Client: This site on a DUF1653 domain-containing protein from unclassified Caudoviricetes mixes aromatic rings with acidic and basic side chains. How does an antibody Fv complement all three?

The target is: MTNNPITTSRVLHYKPRNTNYRMLHHNVKIKSSDGSWELGCVYQDKDSGNIYTRPYSMFDIGNWEIVK

The starting design is: VH: EVQLQESGPSLVKPSQTLSLTCSVTGDSVTDNTWNWIRKFPGNKLEYMGYISLFGSTNYNPSLKSRISITRDTSKNQYYLQLNSVTTEDTATYYCARTGRDVGLAYWGQGTTLTVSS VL: DVLMTQTPLSLPVSLGDQASISCRSSQSLIDDFGDNALEWYLQKPGQSPKLLIYKASERASGVPDRFSGSGSGTDFTLKISRVEAEDLGVYYCFQFLNNKITFGAGTKLELK

Predicted starting complex, target first:
Amino acid sequence: MTNNPITTSRVLHYKPRNTNYRMLHHNVKIKSSDGSWELGCVYQDKDSGNIYTRPYSMFDIGNWEIVK
Amino acid sequence: EVQLQESGPSLVKPSQTLSLTCSVTGDSVTDNTWNWIRKFPGNKLEYMGYISLFGSTNYNPSLKSRISITRDTSKNQYYLQLNSVTTEDTATYYCARTGRDVGLAYWGQGTTLTVSS
Amino acid sequence: DVLMTQTPLSLPVSLGDQASISCRSSQSLIDDFGDNALEWYLQKPGQSPKLLIYKASERASGVPDRFSGSGSGTDFTLKISRVEAEDLGVYYCFQFLNNKITFGAGTKLELK
Repeated sequence: MTNNPITTSRVLHYKPRNTNYRMLHHNVKIKSSDGSWELGCVYQDKDSGNIYTRPYSMFDIGNWEIVK
Repeated sequence: EVQLQESGPSLVKPSQTLSLTCSVTGDSVTDNTWNWIRKFPGNKLEYMGYISLFGSTNYNPSLKSRISITRDTSKNQYYLQLNSVTTEDTATYYCARTGRDVGLAYWGQGTTLTVSS
Repeated sequence: DVLMTQTPLSLPVSLGDQASISCRSSQSLIDDFGDNALEWYLQKPGQSPKLLIYKASERASGVPDRFSGSGSGTDFTLKISRVEAEDLGVYYCFQFLNNKITFGAGTKLELK
């Protein structure tokens, strides 16, 4: 059970850069350089088309706005 | 190009509500984040708050009980309301748009509002 | 709760001097993409504030290269290599990370 609403989001807004992202995949296993696996997501900047991956734990929730 | 222009009264009495309008051209109020900032006598700047492209608001905690930021998409305007004003609210008020990768890229010219009996 | 400490508050100079203004944050301003959410603004008398530097060190369009920004995390500096008359006014640092959006107190750059 998760209380992080980012895990079900479809669009995010990043406030400090004023950028918007479409969520491409959720619940992705991301391998860290220390050999561990973390759950995260794959998302795309709607303007540039750049694709990013990030563990859910690395979202600073105060800087992100869930659009829907 | 994007242009912002503040309008409203130049004088408000204590205890009343301050109401200002920012008229936007060259962009839609639904496409970006729109801010209010004020400058006090003595050159102190205070960030007041914003309304996001999705209609969510973020207010300076020192103003949270008194401030309201709204928009009207049909007029392409956004608004500042500040309740229960005192003489300490005398300032020049600016509207500004957030830019890509920058905080406050486009500013209006400012409007001076005095709170006095 | 982010505290921004800007020093000095007043900076008297002669034209041609180098000027240096400090801004210090109580918390790191590095955002989720590795950029500093720290900007410098200049407000000249009778004008609206104008962006000089974004991401701590990037000059905005049209800003002369005598302006440079440096620092990362919590400690930031704006330098003017040779002050000109058009540089006089009040300089502000500004941060917009973690929902606590604040200006520094300002530094008035003025002739001796």

Consultant: It has to cover the rings without burying charges unpaired. The structures and binding changes I describe are all predicted, not measured. Numbering runs sequentially along each chain; binder residues are marked heavy or light, and all others are the target's. Each mutant is built on the current lead and compared with it.

Client: How's binding affected by light F33→V?

Consultant: Negatively, by prediction. In CDR-L1, the phenylalanine nestles among target Y14, R17, Y21, Y52 and W64. The mutant has no reliable pose, but valine is probably too small to span that largely aromatic pocket.

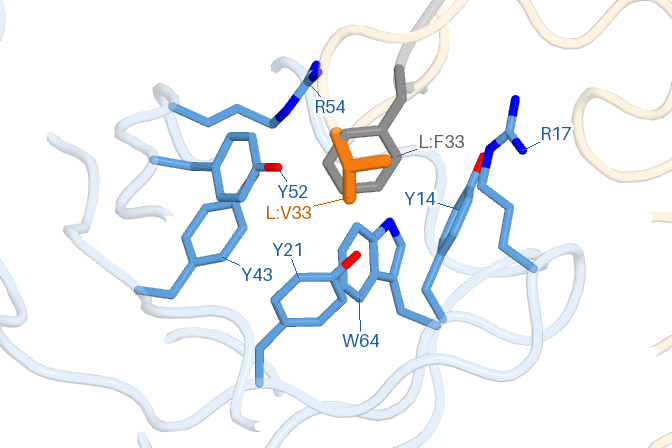
Light F33→V near target Y14, Y21 and W64, with the old side chain gray, the new one orange and target residues blue. The close-ups each come from a single predicted structure, whose polar contacts are dashed; the text goes by what most predictions agree on, which may be fewer bonds.

Client: Say whether light D31→Y hurts or helps.

Consultant: It hurts predicted binding. This CDR-L1 aspartate only grazes target Y14 and R17, and the tyrosine's placement is uncertain, so the contacts don't explain the loss.

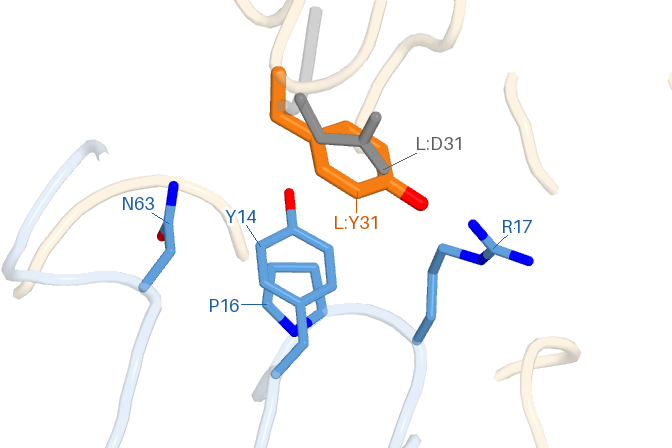
Light D31→Y, overlaid on the earlier pose, near target Y14, P16 and R17.

Client: Rate heavy R100→P as a modification.

Consultant: Harmful, the prediction says. The CDR-H3 arginine lies against target T19 and forms salt bridges with D45 and D47. No clear pose emerges for the mutant, but proline lacks the charge and may also distort the loop.

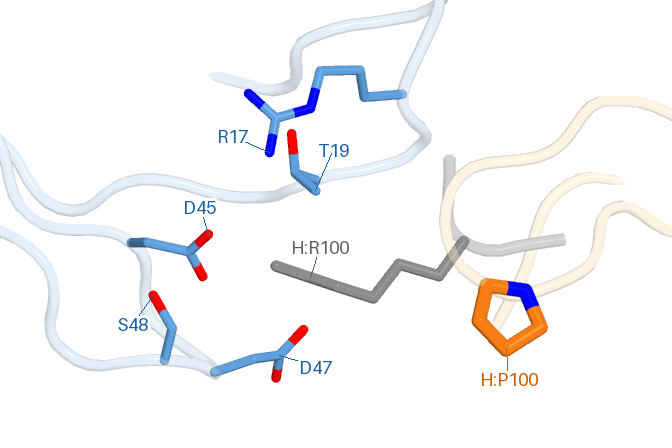
Heavy R100→P, overlaid on the earlier pose, near target T19, D45 and D47.

Client: How does light F33→I affect binding?

Consultant: Negatively, as modelled. Isoleucine keeps the position hydrophobic, though its contacts are unresolved. I infer that the pocket around target Y21 and W64 prefers a flat ring to a branched chain.

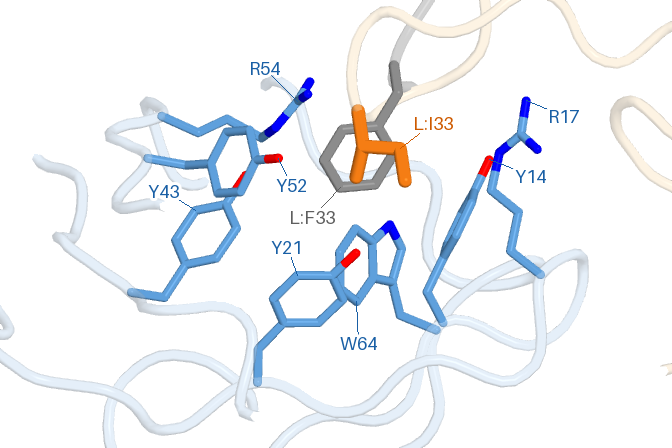
Light F33→I beside target Y21, Y52 and W64.

Client: Does heavy N32→F hurt or help?

Consultant: It's expected to hurt. The CDR-H1 asparagine hydrogen-bonds to target N18. The mutant can't be placed reliably, but a bulky ring with no polar group plausibly suits that partner poorly.

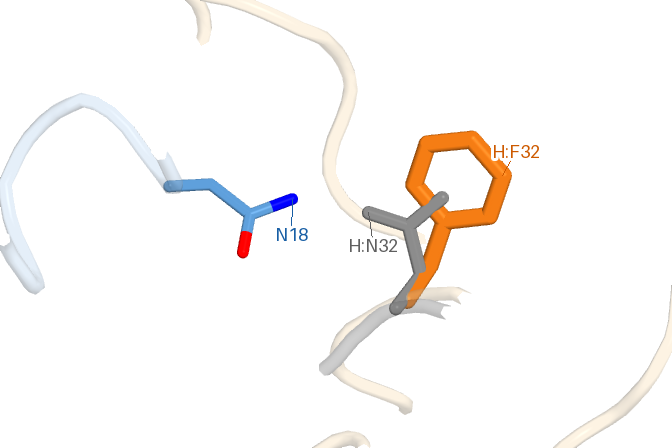
Heavy N32→F beside target N18.

Client: How would you rate heavy S52→K?

Consultant: Neutral, by prediction. The CDR-H2 serine hydrogen-bonds to target E65, whereas lysine reaches the N18 backbone and forms a salt bridge with D47. Heavy L53 and heavy F54 lose their packing against H13, perhaps cancelling the gain.

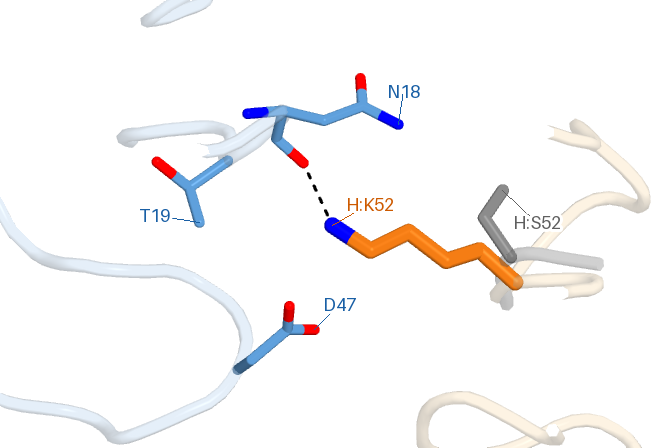
Heavy S52→K, with the old binder overlaid on the new pose, near target N18, T19 and D47.

Client: How's binding affected by light F33→D?

Consultant: Negatively, as computed. There is no dependable pose, but replacing the ring with a small carboxylate probably sacrifices packing and makes the position costly to bury. The starting design remains the current lead.

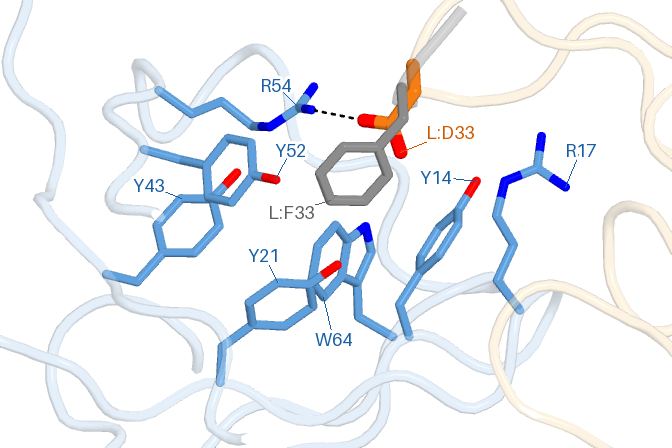
Light F33→D near target Y14, R17 and W64.

Client: Say whether heavy F54→Y hurts or helps.

Consultant: It helps predicted binding, and this mutant becomes the current lead. The CDR-H2 ring still rests on target H13, E65 and V67, and tyrosine adds a hydrogen bond to N20. That apparently outweighs the loss of the bond between heavy S52 and E65.

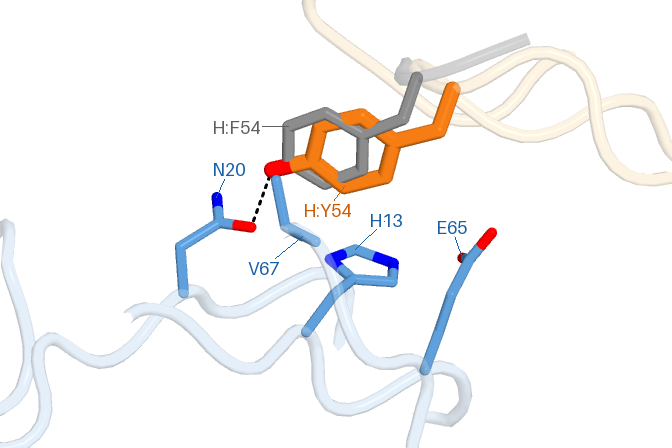
Heavy F54→Y with target H13, N20, E65 and V67.

Client: Rate heavy N32→L + heavy Y54→N + heavy T98→I + light F33→Y.

Consultant: Very harmful, by prediction. In the current lead, heavy N32 bonds to target N18, which heavy T98 in CDR-H3 just brushes. Heavy Y54 supplies ring packing and the N20 bond, and light F33 fills the aromatic pocket. With these changed together and no trustworthy pose, no single substitution takes the blame.

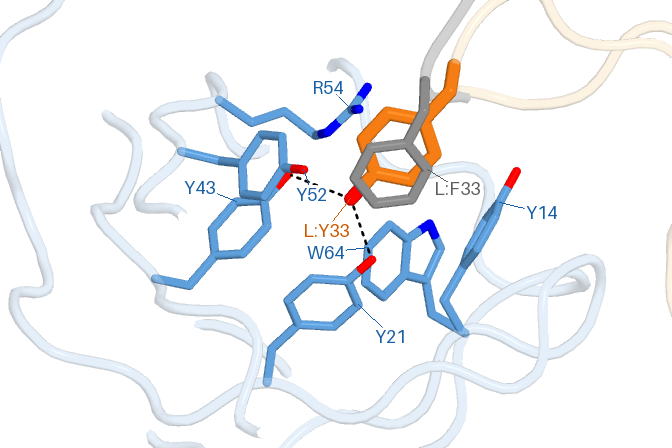
Light F33→Y near target Y14, Y43 and W64.

Client: How does light D35→I affect binding?

Consultant: Positively, as modelled, so it joins the current lead. The CDR-L1 aspartate hardly reaches target R17, while isoleucine packs against it, and light D31 gains packing on Y14. Arginine has a hydrocarbon stem as well as a charge, so a close nonpolar neighbor may serve better than a poorly placed acid.

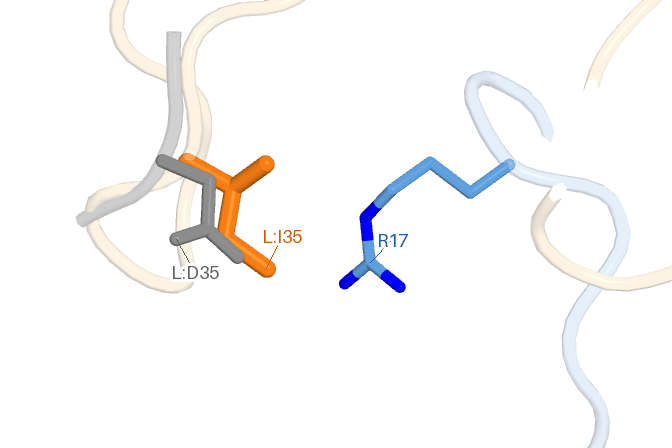
Light D35→I beside target R17.

Client: Does heavy S52→N hurt or help?

Consultant: Neither, by prediction, so it isn't kept. The serine now only skims target H13 and E65. Asparagine restores a hydrogen bond to E65, but heavy L53 loses its packing on H13, possibly an even trade.

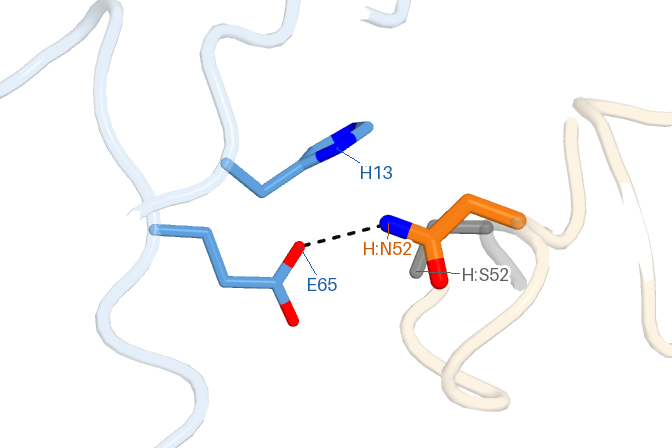
Heavy S52→N with target H13 and E65.

Client: Rate heavy N32→D.

Consultant: Neutral, as computed, and the current lead stands. Aspartate resembles asparagine in shape and keeps the hydrogen bond to target N18. Heavy T98 gains packing on N18 without evident benefit.

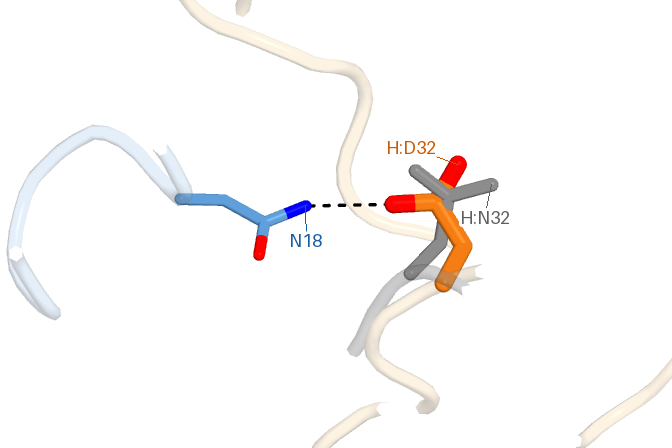
Heavy N32→D beside target N18.

Client: How's binding affected by heavy R100→N?

Consultant: Very negatively, by prediction. The arginine pairs with target D47, and a short, neutral amide can't replace that salt bridge. The mutant's pose is uncertain, but together with the proline result, this suggests that reach and positive charge matter here.

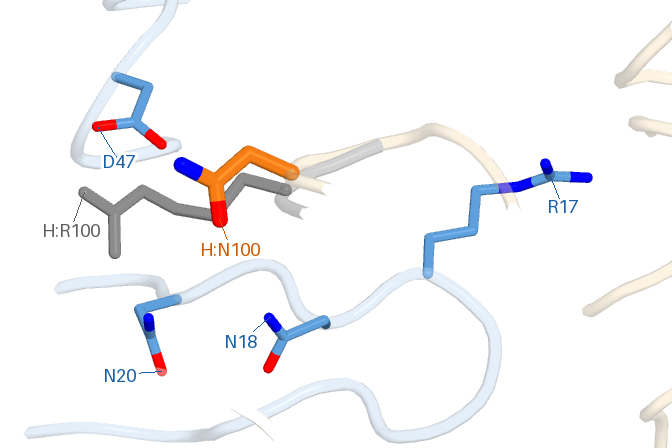
Heavy R100→N near target R17, N18 and D47.

Client: Say whether heavy D101→Q hurts or helps.

Consultant: It hurts predicted binding badly. This CDR-H3 position keeps its backbone hydrogen bond with target R17 but loses the R17 salt bridge and its packing on T19. Heavy T98 also loses its bond to N18. Light D32 gains bonds to W64 and the D60 backbone, which seemingly can't make up for the weakened CDR-H3 contacts.

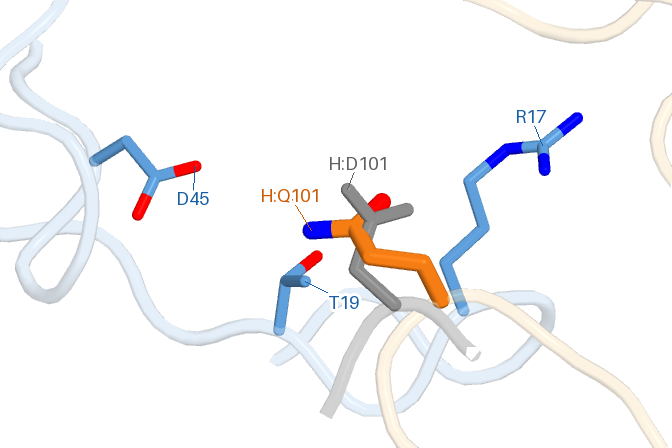
Heavy D101→Q with target R17, T19 and D45.

Client: How would you rate heavy T98→I alone?

Consultant: Very harmful, as modelled. A backbone hydrogen bond to target N18 gives way to simple packing, and heavy Y54 loses its bond to N20. Heavy Y50 gains a bond to K15 and light D32 engages W64, yet the lost polar contacts appear to matter more.

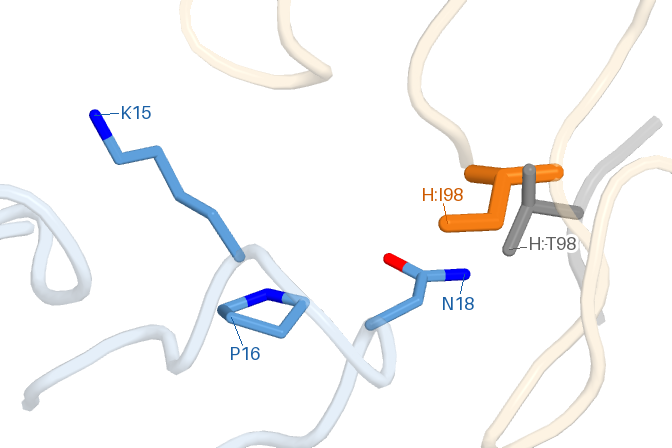
Heavy T98→I with target K15, P16 and N18.

Client: How's binding affected by heavy N32→Q + heavy T33→S + light F33→Y + light F96→W?

Consultant: Very negatively, by prediction. Beforehand, heavy N32 bonds to target N18, heavy T33 lightly contacts H13 and N18, light F33 occupies the pocket, and light F96 in CDR-L3 leans on P16. The new contacts are unclear. Both mutants carrying light F33→Y fare poorly, but neither isolates the added hydroxyl.

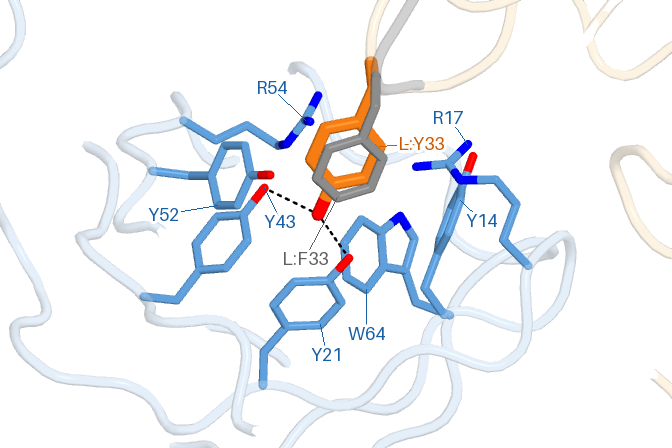
Light F33→Y near target R17, Y21 and Y52.

Client: Does heavy S52→N + heavy N58→H + heavy V102→I + light N99→D hurt or help?

Consultant: It helps predicted binding and becomes the current lead. In CDR-L3, light N99 only grazes target K15 and G62, whereas aspartate packs against K15 and forms a salt bridge with it. Heavy N52 turns a marginal contact with E65 into a hydrogen bond. Heavy position 58 in CDR-H2 has no steady contact either way, and heavy I102 in CDR-H3 newly brushes R17.

Elsewhere, light D32 gains contacts with W64 and the D60 backbone, while heavy L53 loses packing on H13 and heavy D101 on T19. The salt bridge is a tempting explanation, since heavy S52→N alone is neutral, but its contribution isn't isolated.

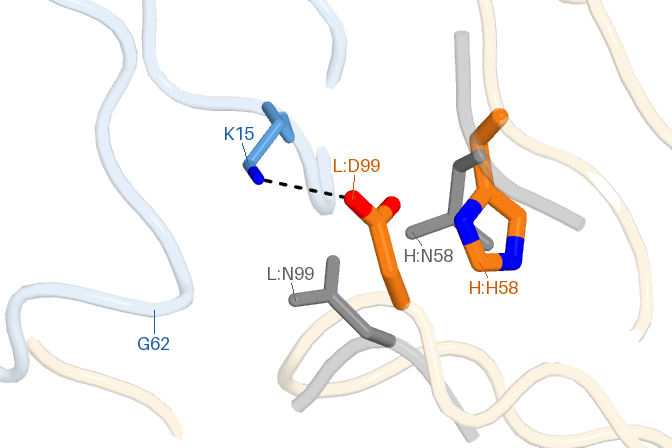
Light N99→D and heavy N58→H, with target K15 and G62.

Client: Which design is best overall?

Consultant: That one, carrying heavy S52→N + heavy F54→Y + heavy N58→H + heavy V102→I + light D35→I + light N99→D. Its predicted binding is far better than the starting design's, with moderate confidence in the modelled interface.

Its sequence is: VH: EVQLQESGPSLVKPSQTLSLTCSVTGDSVTDNTWNWIRKFPGNKLEYMGYINLYGSTHYNPSLKSRISITRDTSKNQYYLQLNSVTTEDTATYYCARTGRDIGLAYWGQGTTLTVSS VL: DVLMTQTPLSLPVSLGDQASISCRSSQSLIDDFGINALEWYLQKPGQSPKLLIYKASERASGVPDRFSGSGSGTDFTLKISRVEAEDLGVYYCFQFLNDKITFGAGTKLELK

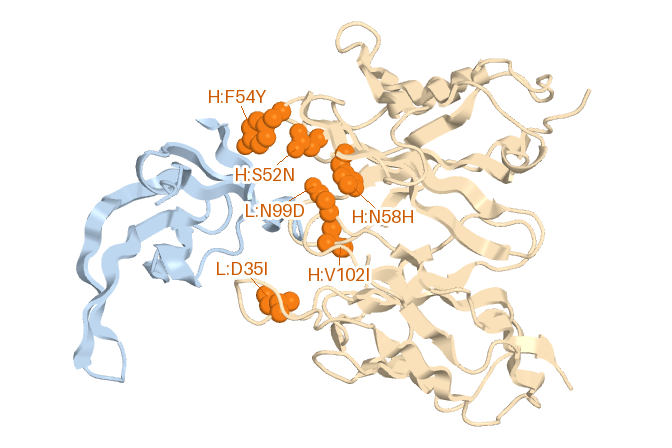
The whole final complex, with the target pale blue, the binder pale orange and side chains that differ from the start as orange spheres.

Client: So what does this target want from a binder?

Consultant: The predictions favor phenylalanine at light 33, in the pocket of target tyrosines and W64, and tyrosine at heavy 54, covering H13 and V67 while bonding to N20. They favor paired charges: arginine at heavy 100 for D47, aspartate at heavy 101 for R17 and, less certainly, aspartate at light 99 for K15. Isoleucine at light 35 adds packing on R17, while N18 suits small polar neighbors, namely threonine at heavy 98 and asparagine or aspartate at heavy 32. Heavy 52 is more tolerant, accepting serine, asparagine or lysine.

They disfavor aliphatic or acidic replacements at light 33, uncharged ones at heavy 100 and 101, tyrosine at light 31, and larger hydrophobic side chains beside N18.